Interviewer: The starting design is a 93-residue minibinder: GLSERIIRALRRRIREVDSEDNESLLAIFARHRLKRLEKLVEKLARSLSEELRERLKKLARAFRNLRKHAREKGNERLVRIADAAYRIIRRNQ

Its target is an RNA-binding protein from Candidatus Curtissbacteria, or possibly one domain of it: MFTQVGDLIKTLPKRSKTPDAIVALHVRRAFFDSLKKVCGDLPESVLKTARPTSFKKGVLTVKSPGLMSSELQMRAGGLMRDINETLGKKIVRSLRFRSF

Backbone model:
């Protein structure tokens, strides 16, 4: 499974317009893949509490319970690096964690 | 030594958490954070490292976060466990 989203995204900036919704969908998928990898020590039921809610201007916003948001903040650097590695280039410039 | 006493105390707290509701987010994160603290205390006892001290600072914030949520749920036992873990970190900085 190595049709990398990054390969598609790398070719899109040469065009004048890329639908933001398509990019956001690929970022959300990469987030879940990276979450399983970086936070694999946590149960799947806990991982499912993290919800990517928006991706705008390089900022990926993730909403989760406060205990999980705190955990993600501790791991944010590794998580962001793995997301961008999955995407094939630096698409996500920062992570924002919001609690519910 | 001192680190062995701290590690035994952390293992007792982990067992206390395991007797709680194992499926709650409070119990899951209490257990994980206590196990991480145990590993960091073992590493700190072997070497002095600025990286380890930064990890302990982050973990201290995590235990204050745990204490907050435990208090919101009325779980005074986990409040006390989180406070004890926080004090252990403060002594090893």
């Amino acid at each position: 499974m190595f049709t990398q989203v990054g390969d598609l995204i790398k070719t899109l900036p040469k065009r004048s317009k890329t639908p933001d919704a398509i990019v956001a969908l690929h970022v959300r998928r990469a987030f879940f893949d990276s979450l399983k990898k970086v936070c694999g020590d946590l149960p799947e039921s806990v991982l499912k509490t993290a919800r990517p809610t928006s991706f705008k201007k390089g900022v990926l916003t993730v909403k989760s319970p406060g205990l999980m948001s705190s955990e993600l903040q501790m791991r944010a650097g590794g998580l962001m690096r793995d997301i961008n590695e999955t995407l094939g280039k630096k698409i996500v410039r920062s992570l924002r964690f919001r609690s519910f | 030594g001192l680190s062995e006493r701290i590690i035994r105390a952390l293992r007792r707290r982990i067992r206390e958490v395991d007797s709680e509701d194992n499926e709650s987010l409070l119990a899951i994160f209490a257990r994980h954070r206590l196990k991480r603290l145990e590993k960091l205390v073992e590493k700190l006892a072997r070497s002095l490292s600025e990286e380890l001290r930064e990890r302990l600072k982050k973990l201290a914030r995590a235990f204050r976060n745990l204490r907050k949520h435990a208090r919101e749920k009325g779980n005074e036992r986990l409040v006390r466990i989180a406070d004890a873990a926080y004090r252990i970190i403060r002594r090893n900085q």

How does the binder sit?

Designer: All structures and outcomes here are computed predictions, and none is measured experimentally. On binder helix 2, L25, L26, I28, F29 and H32 cover a mostly hydrophobic target patch of L42, P43, V46, P65, L67 and M68. Binder R33 and R36 form salt bridges with target E71. From helix 3, K58 rests on target M74, N65 on target S70, and H69 on target G66 and L67.

Interviewer: What happens with R33→F, H69→Y and E76→K?

Designer: The design ranks lower than the parent sequence. Phenylalanine cannot keep R33's salt bridge to target E71 or its hydrogen bond to the target L67 backbone. That may matter, but no reliable pose shows what replaces them.

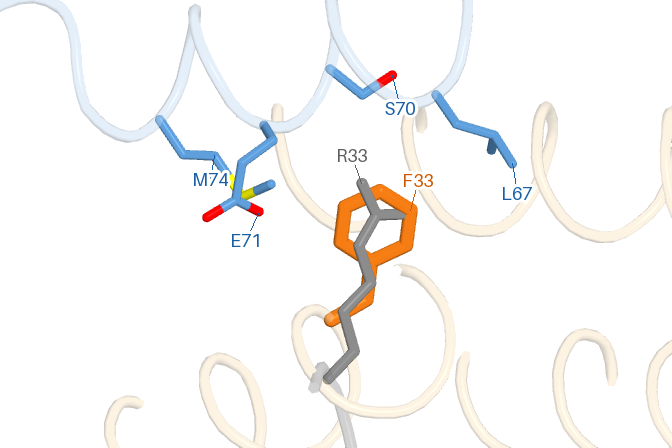
Binder R33→F near target L67, S70, E71 and M74, with the old side chain gray, the new one orange and target residues blue. Here and below, any dashes link polar atoms that lie close in one sampled model; only those that persist from model to model count as bonds in the text.

Interviewer: And N22→P, E23→S and F29→M?

Designer: Together they are predicted to be harmless, without a gain, so the parent sequence stays. The binder's loop positions 22 and 23 have no lasting target contact beforehand. Methionine keeps F29's hydrophobic character, though its placement is uncertain.

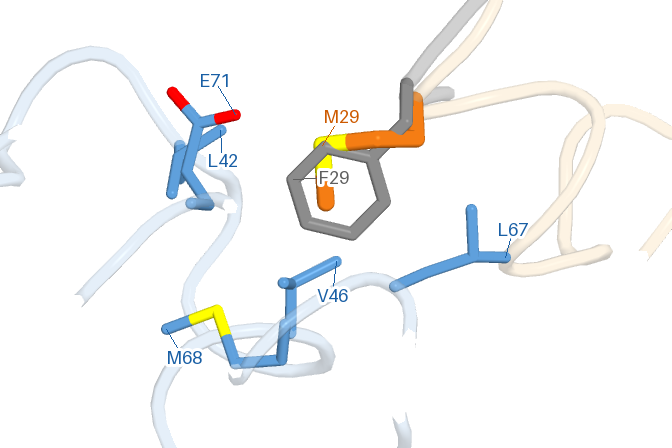
Binder F29→M among target L42, V46, L67, M68 and E71.

Interviewer: What about R33→A with A62→M?

Designer: That pair is predicted to be harmful. Alanine removes a charge that pairs with target E71, while methionine adds bulk where A62 grazes target S70 and M74. The binding arrangement is unresolved, and either mutation could be responsible.

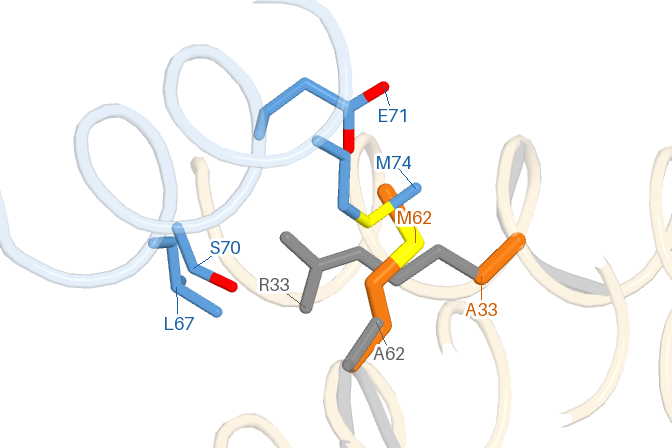
Binder A62→M and R33→A, laid onto the earlier design's pose, near target L67, S70, E71 and M74.

Interviewer: How do A62→S and L66→F fare?

Designer: They rank lower. Both original residues only skim the target, with binder L66 near target L67. Added polarity or bulk might disturb the binder's own packing, but there is no dependable pose to check.

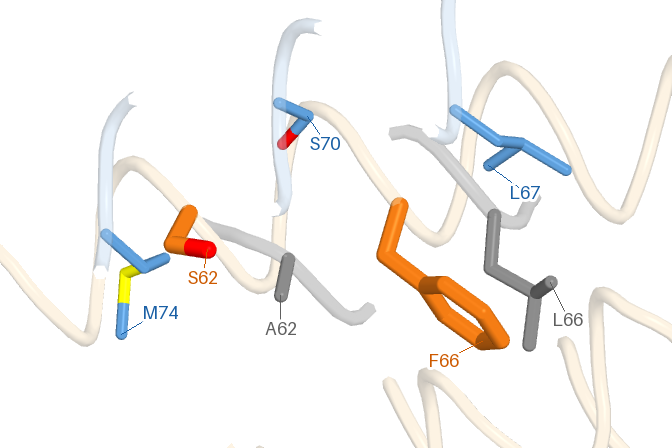
Binder A62→S and L66→F beside target L67, S70 and M74.

Interviewer: Suppose H32→S comes with R33→Y?

Designer: This also ranks lower. Serine lacks the ring that lies against target L42, and tyrosine lacks the charge that meets target E71. Either loss could count, though the new contacts are unclear.

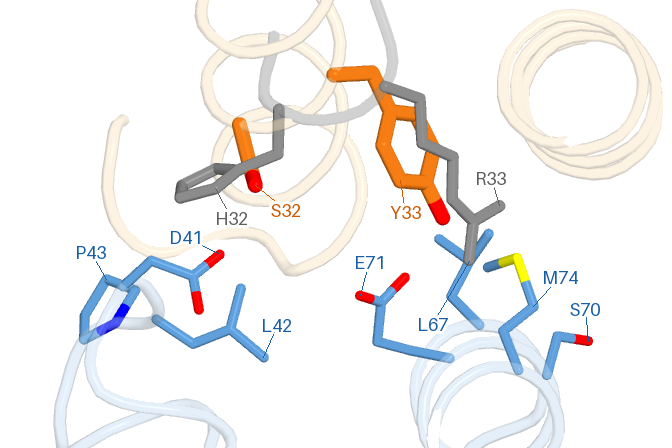
Binder R33→Y and H32→S with target residues including D41, L42, L67 and E71.

Interviewer: What of F29→L, R33→H and N65→Y?

Designer: The combination is predicted to be harmful. It shrinks the central hydrophobic side chain, gives up an arginine paired with target E71, and enlarges the residue on target S70. The binder's position is uncertain, and the effects cannot be separated.

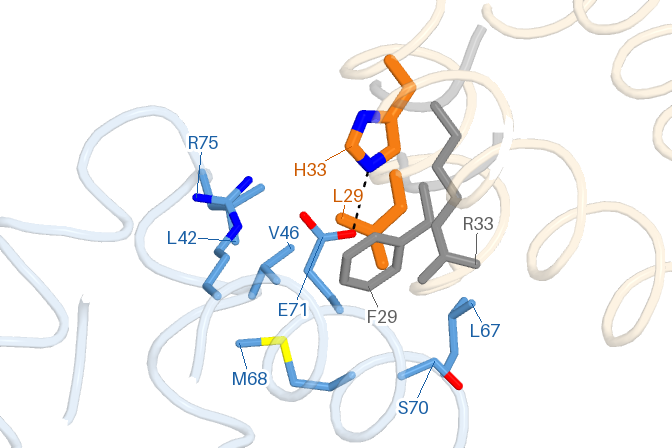
Binder F29→L and R33→H with target residues including L42, V46, L67 and E71.

Interviewer: And F29→M with H69→Y?

Designer: The design ranks about level and is not kept. Binder M29 holds target L67, M68 and E71 but leaves L42 and V46, while Y69 covers target G66 and L67 as histidine does. New hydrogen bonds from binder R33 and N65 to target S70 may offset the lost packing.

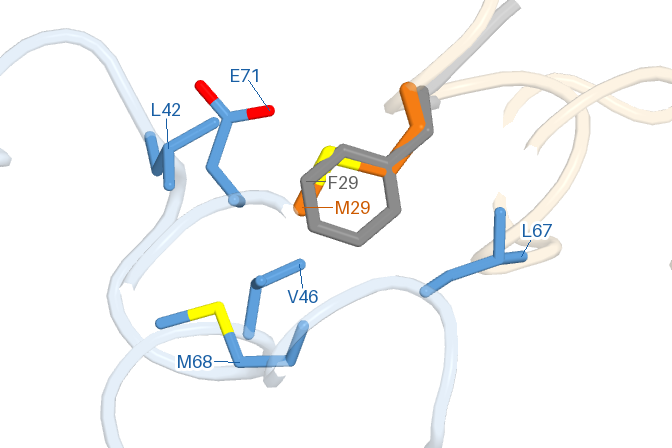
Binder F29→M with target L42, V46, L67, M68 and E71.

Interviewer: How about F29→I and N65→W?

Designer: They rank lower. Branched isoleucine may fit the hydrophobic patch less well than phenylalanine, or tryptophan may crowd target S70. Without a settled pose, both remain guesses.

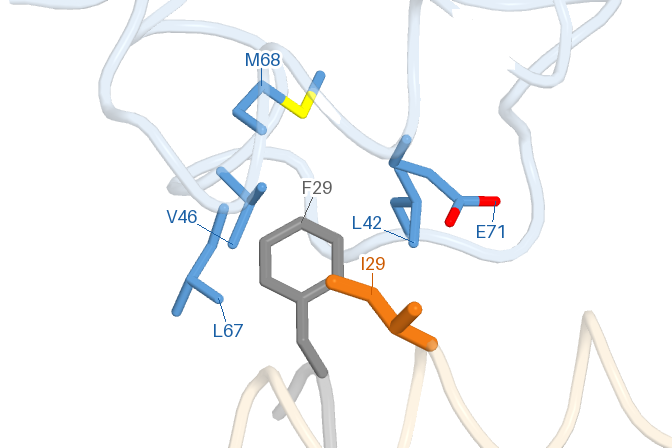
Binder F29→I among target L42, V46, L67, M68 and E71.

Interviewer: What do L25→K and R36→M do?

Designer: They are predicted to be harmful. Lysine puts charge where leucine covers target V46 and P65. Methionine removes a possible repulsion from target R75, but also a salt bridge to target E71. Where either new side chain lands is unknown.

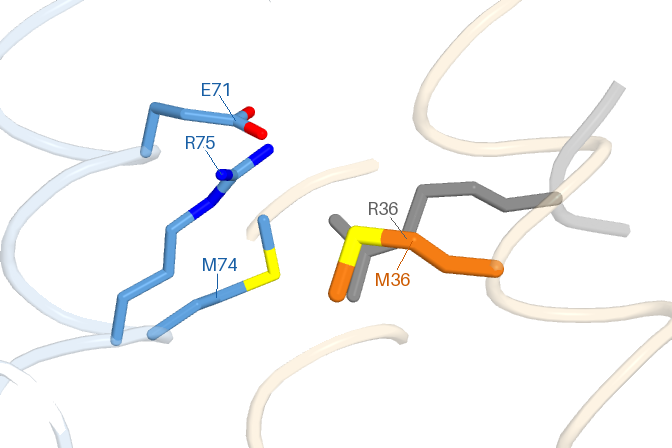
Binder R36→M near target E71, M74 and R75.

Interviewer: And K43→A, H69→Y and R91→A?

Designer: This design ranks higher and becomes the parent sequence. Binder Y69 lies on target G66 and L67 just as H69 does, and binder positions 43 and 91 make no consistent target contact before or after. The contacts do not explain the gain.

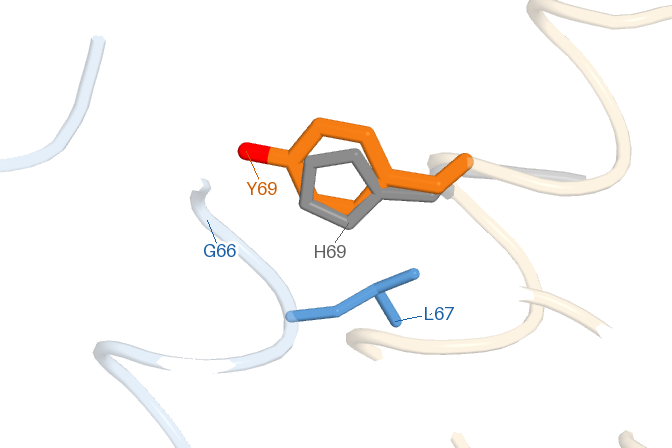
Binder H69→Y beside target G66 and L67.

Interviewer: From there, what about L25→R with H32→Y?

Designer: It ranks lower. Arginine only brushes target V46 and P65, where leucine sits firmly. Binder Y32 packs against target D41, L42 and P43 and bonds to the D41 backbone, but lacks H32's hydrogen bond to target R75. Binder L26 also leaves target L67, so poorer hydrophobic coverage is a plausible cause.

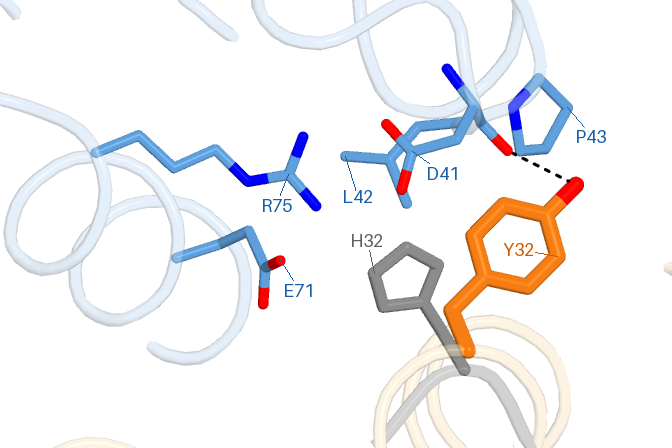
Binder H32→Y near target D41, L42, P43, E71 and R75.

Interviewer: What happens with R33→F and A62→R?

Designer: The design ranks far higher, and both mutations join the parent sequence. Binder F33 gives up arginine's polar bonds and lies against target E71. R62 keeps alanine's contact with target M74 and adds packing and a salt bridge to E71, despite target R75 nearby. Binder R61 also gains contact with M74. The salt bridge effectively moves to helix 3, which may explain why losing R33 works here, unlike in designs with no replacement charge.

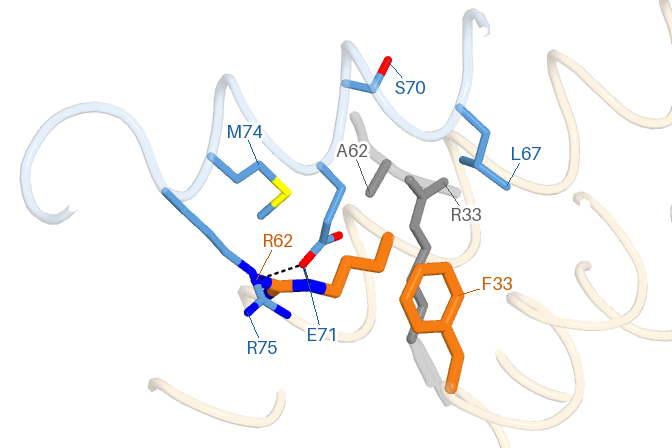
Binder A62→R and R33→F with target L67, S70, E71, M74 and R75.

Interviewer: How do L25→I, F29→M and K58→W compare?

Designer: They rank lower. Binder I25 trades target P65 for T49, M29 lacks phenylalanine's contacts with target M68 and E71, and W58 makes only glancing contacts. Binder R62 also loses its packing on E71. A new salt bridge from binder R36 to target D41 apparently does not compensate.

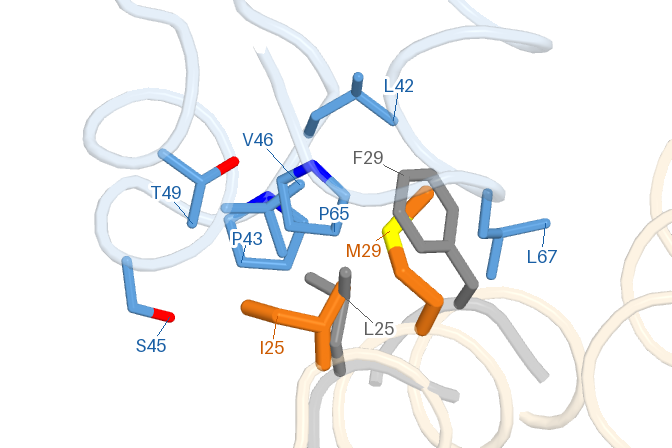
Binder F29→M and L25→I with target residues including L42, V46, T49, P65 and L67.

Interviewer: And N65→W with Y69→S?

Designer: That is predicted to be very harmful. In the parent sequence, Y69 covers target G66 and L67 and hydrogen-bonds to target S70, which binder N65 also touches. No trustworthy pose emerges, but losing the ring or crowding S70 could undo this edge of the interface.

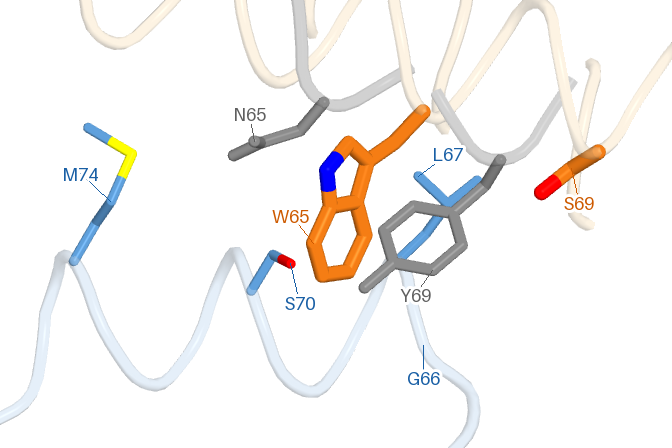
Binder N65→W and Y69→S near target G66, L67, S70 and M74.

Interviewer: What about E38→I and Y69→H?

Designer: The pair is predicted to be harmless, ranking about the same, and is not carried forward. Binder position 38 has no steady target contact either way. Histidine keeps tyrosine's contacts and adds a hydrogen bond to the target G66 backbone, suggesting that either polar ring serves.

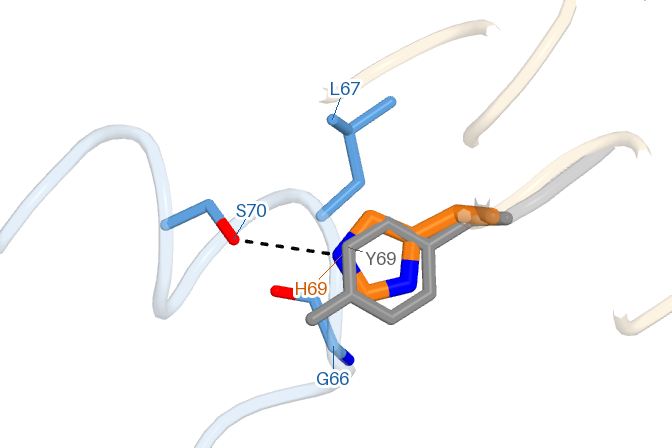
Binder Y69→H beside target G66, L67 and S70.

Interviewer: Suppose the mutations are L25→E and R62→Y?

Designer: The design ranks far lower. Glutamate brings charge to leucine's spot on target V46 and P65, and tyrosine cannot replace R62's salt bridge to target E71. Both are plausible costs, although the binder cannot be placed reliably.

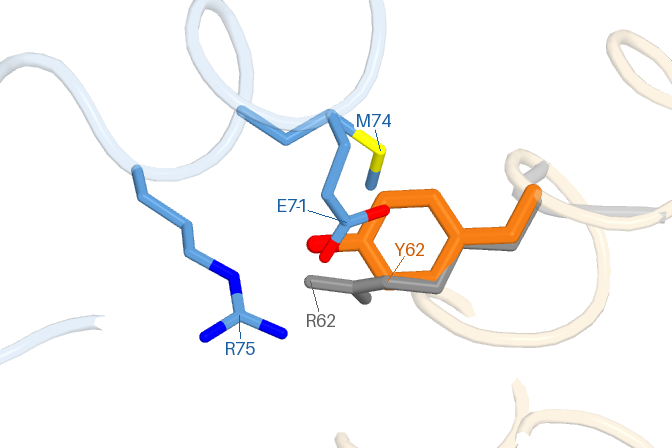
Binder R62→Y, laid onto the earlier design's pose, near target E71, M74 and R75.

Interviewer: What comes of F29→Y and R61→P?

Designer: They are predicted to be strongly harmful. Binder Y29 hydrogen-bonds to target E71 but loses phenylalanine's contacts with target L42, V46 and M68, and binder I28 leaves V46 too. P61 scarcely reaches target M74, where arginine packs. The hydroxyl may suit the patch poorly, and proline may distort helix 3.

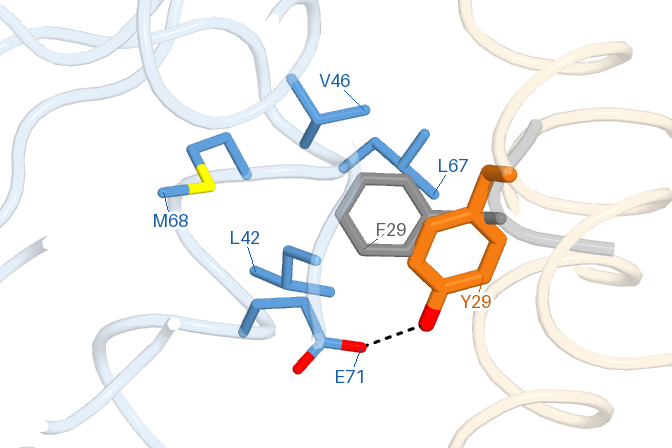
Binder F29→Y among target L42, V46, L67, M68 and E71.

Interviewer: And F29→M with R61→I?

Designer: This pair is predicted to be helpful and is kept. Binder M29 retains target L42, V46, L67 and E71, though not M68, and binder F33 now reaches L67. I61 rests on target M74 as arginine does. Its nonpolar side chain may suit that methionine better, but neither mutation is tested alone.

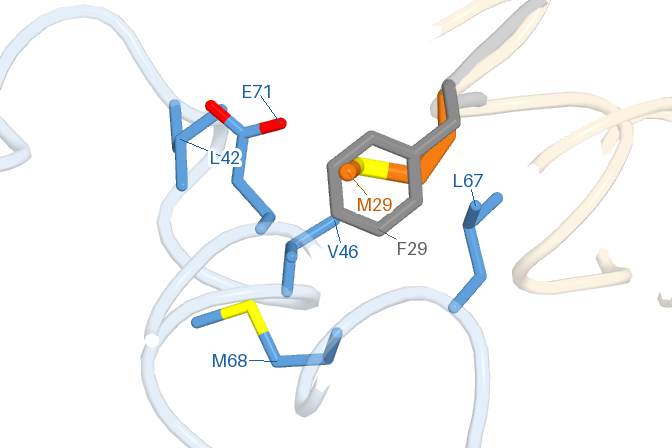
Binder F29→M beside target L42, V46, L67, M68 and E71.

Interviewer: Which design is best overall?

Designer: That one, which ranks far higher than the start and has a confidently predicted interface. It carries F29→M, R33→F, K43→A, R61→I, A62→R, H69→Y and R91→A: GLSERIIRALRRRIREVDSEDNESLLAIMARHFLKRLEKLVEALARSLSEELRERLKKLAIRFRNLRKYAREKGNERLVRIADAAYRIIRANQ

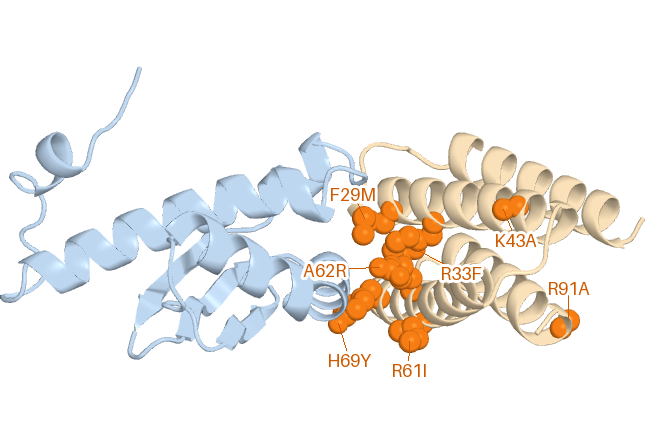
The whole final complex, with the target pale blue, the binder pale orange and side chains that differ from the start as orange spheres.

Interviewer: What does this target want from a binder?

Designer: The predictions favor hydrophobic cover over target L42, V46, P65 and L67, supplied by binder L25, L26, I28 and methionine or phenylalanine at 29, with H32 beside target D41. They favor positive charge around target E71, best supplied by binder R36 and R62 with phenylalanine at 33. On helix 3, they favor packing against target M74, as from I61, a modest side chain like asparagine at 65, and tyrosine or histidine at 69.

Because mutations come in groups, the warnings are inferences. The predictions argue against charge at binder position 25, large aromatics at 65, serine at 69, tyrosine at 29 combined with proline at 61, and removing an arginine from target E71 without supplying another.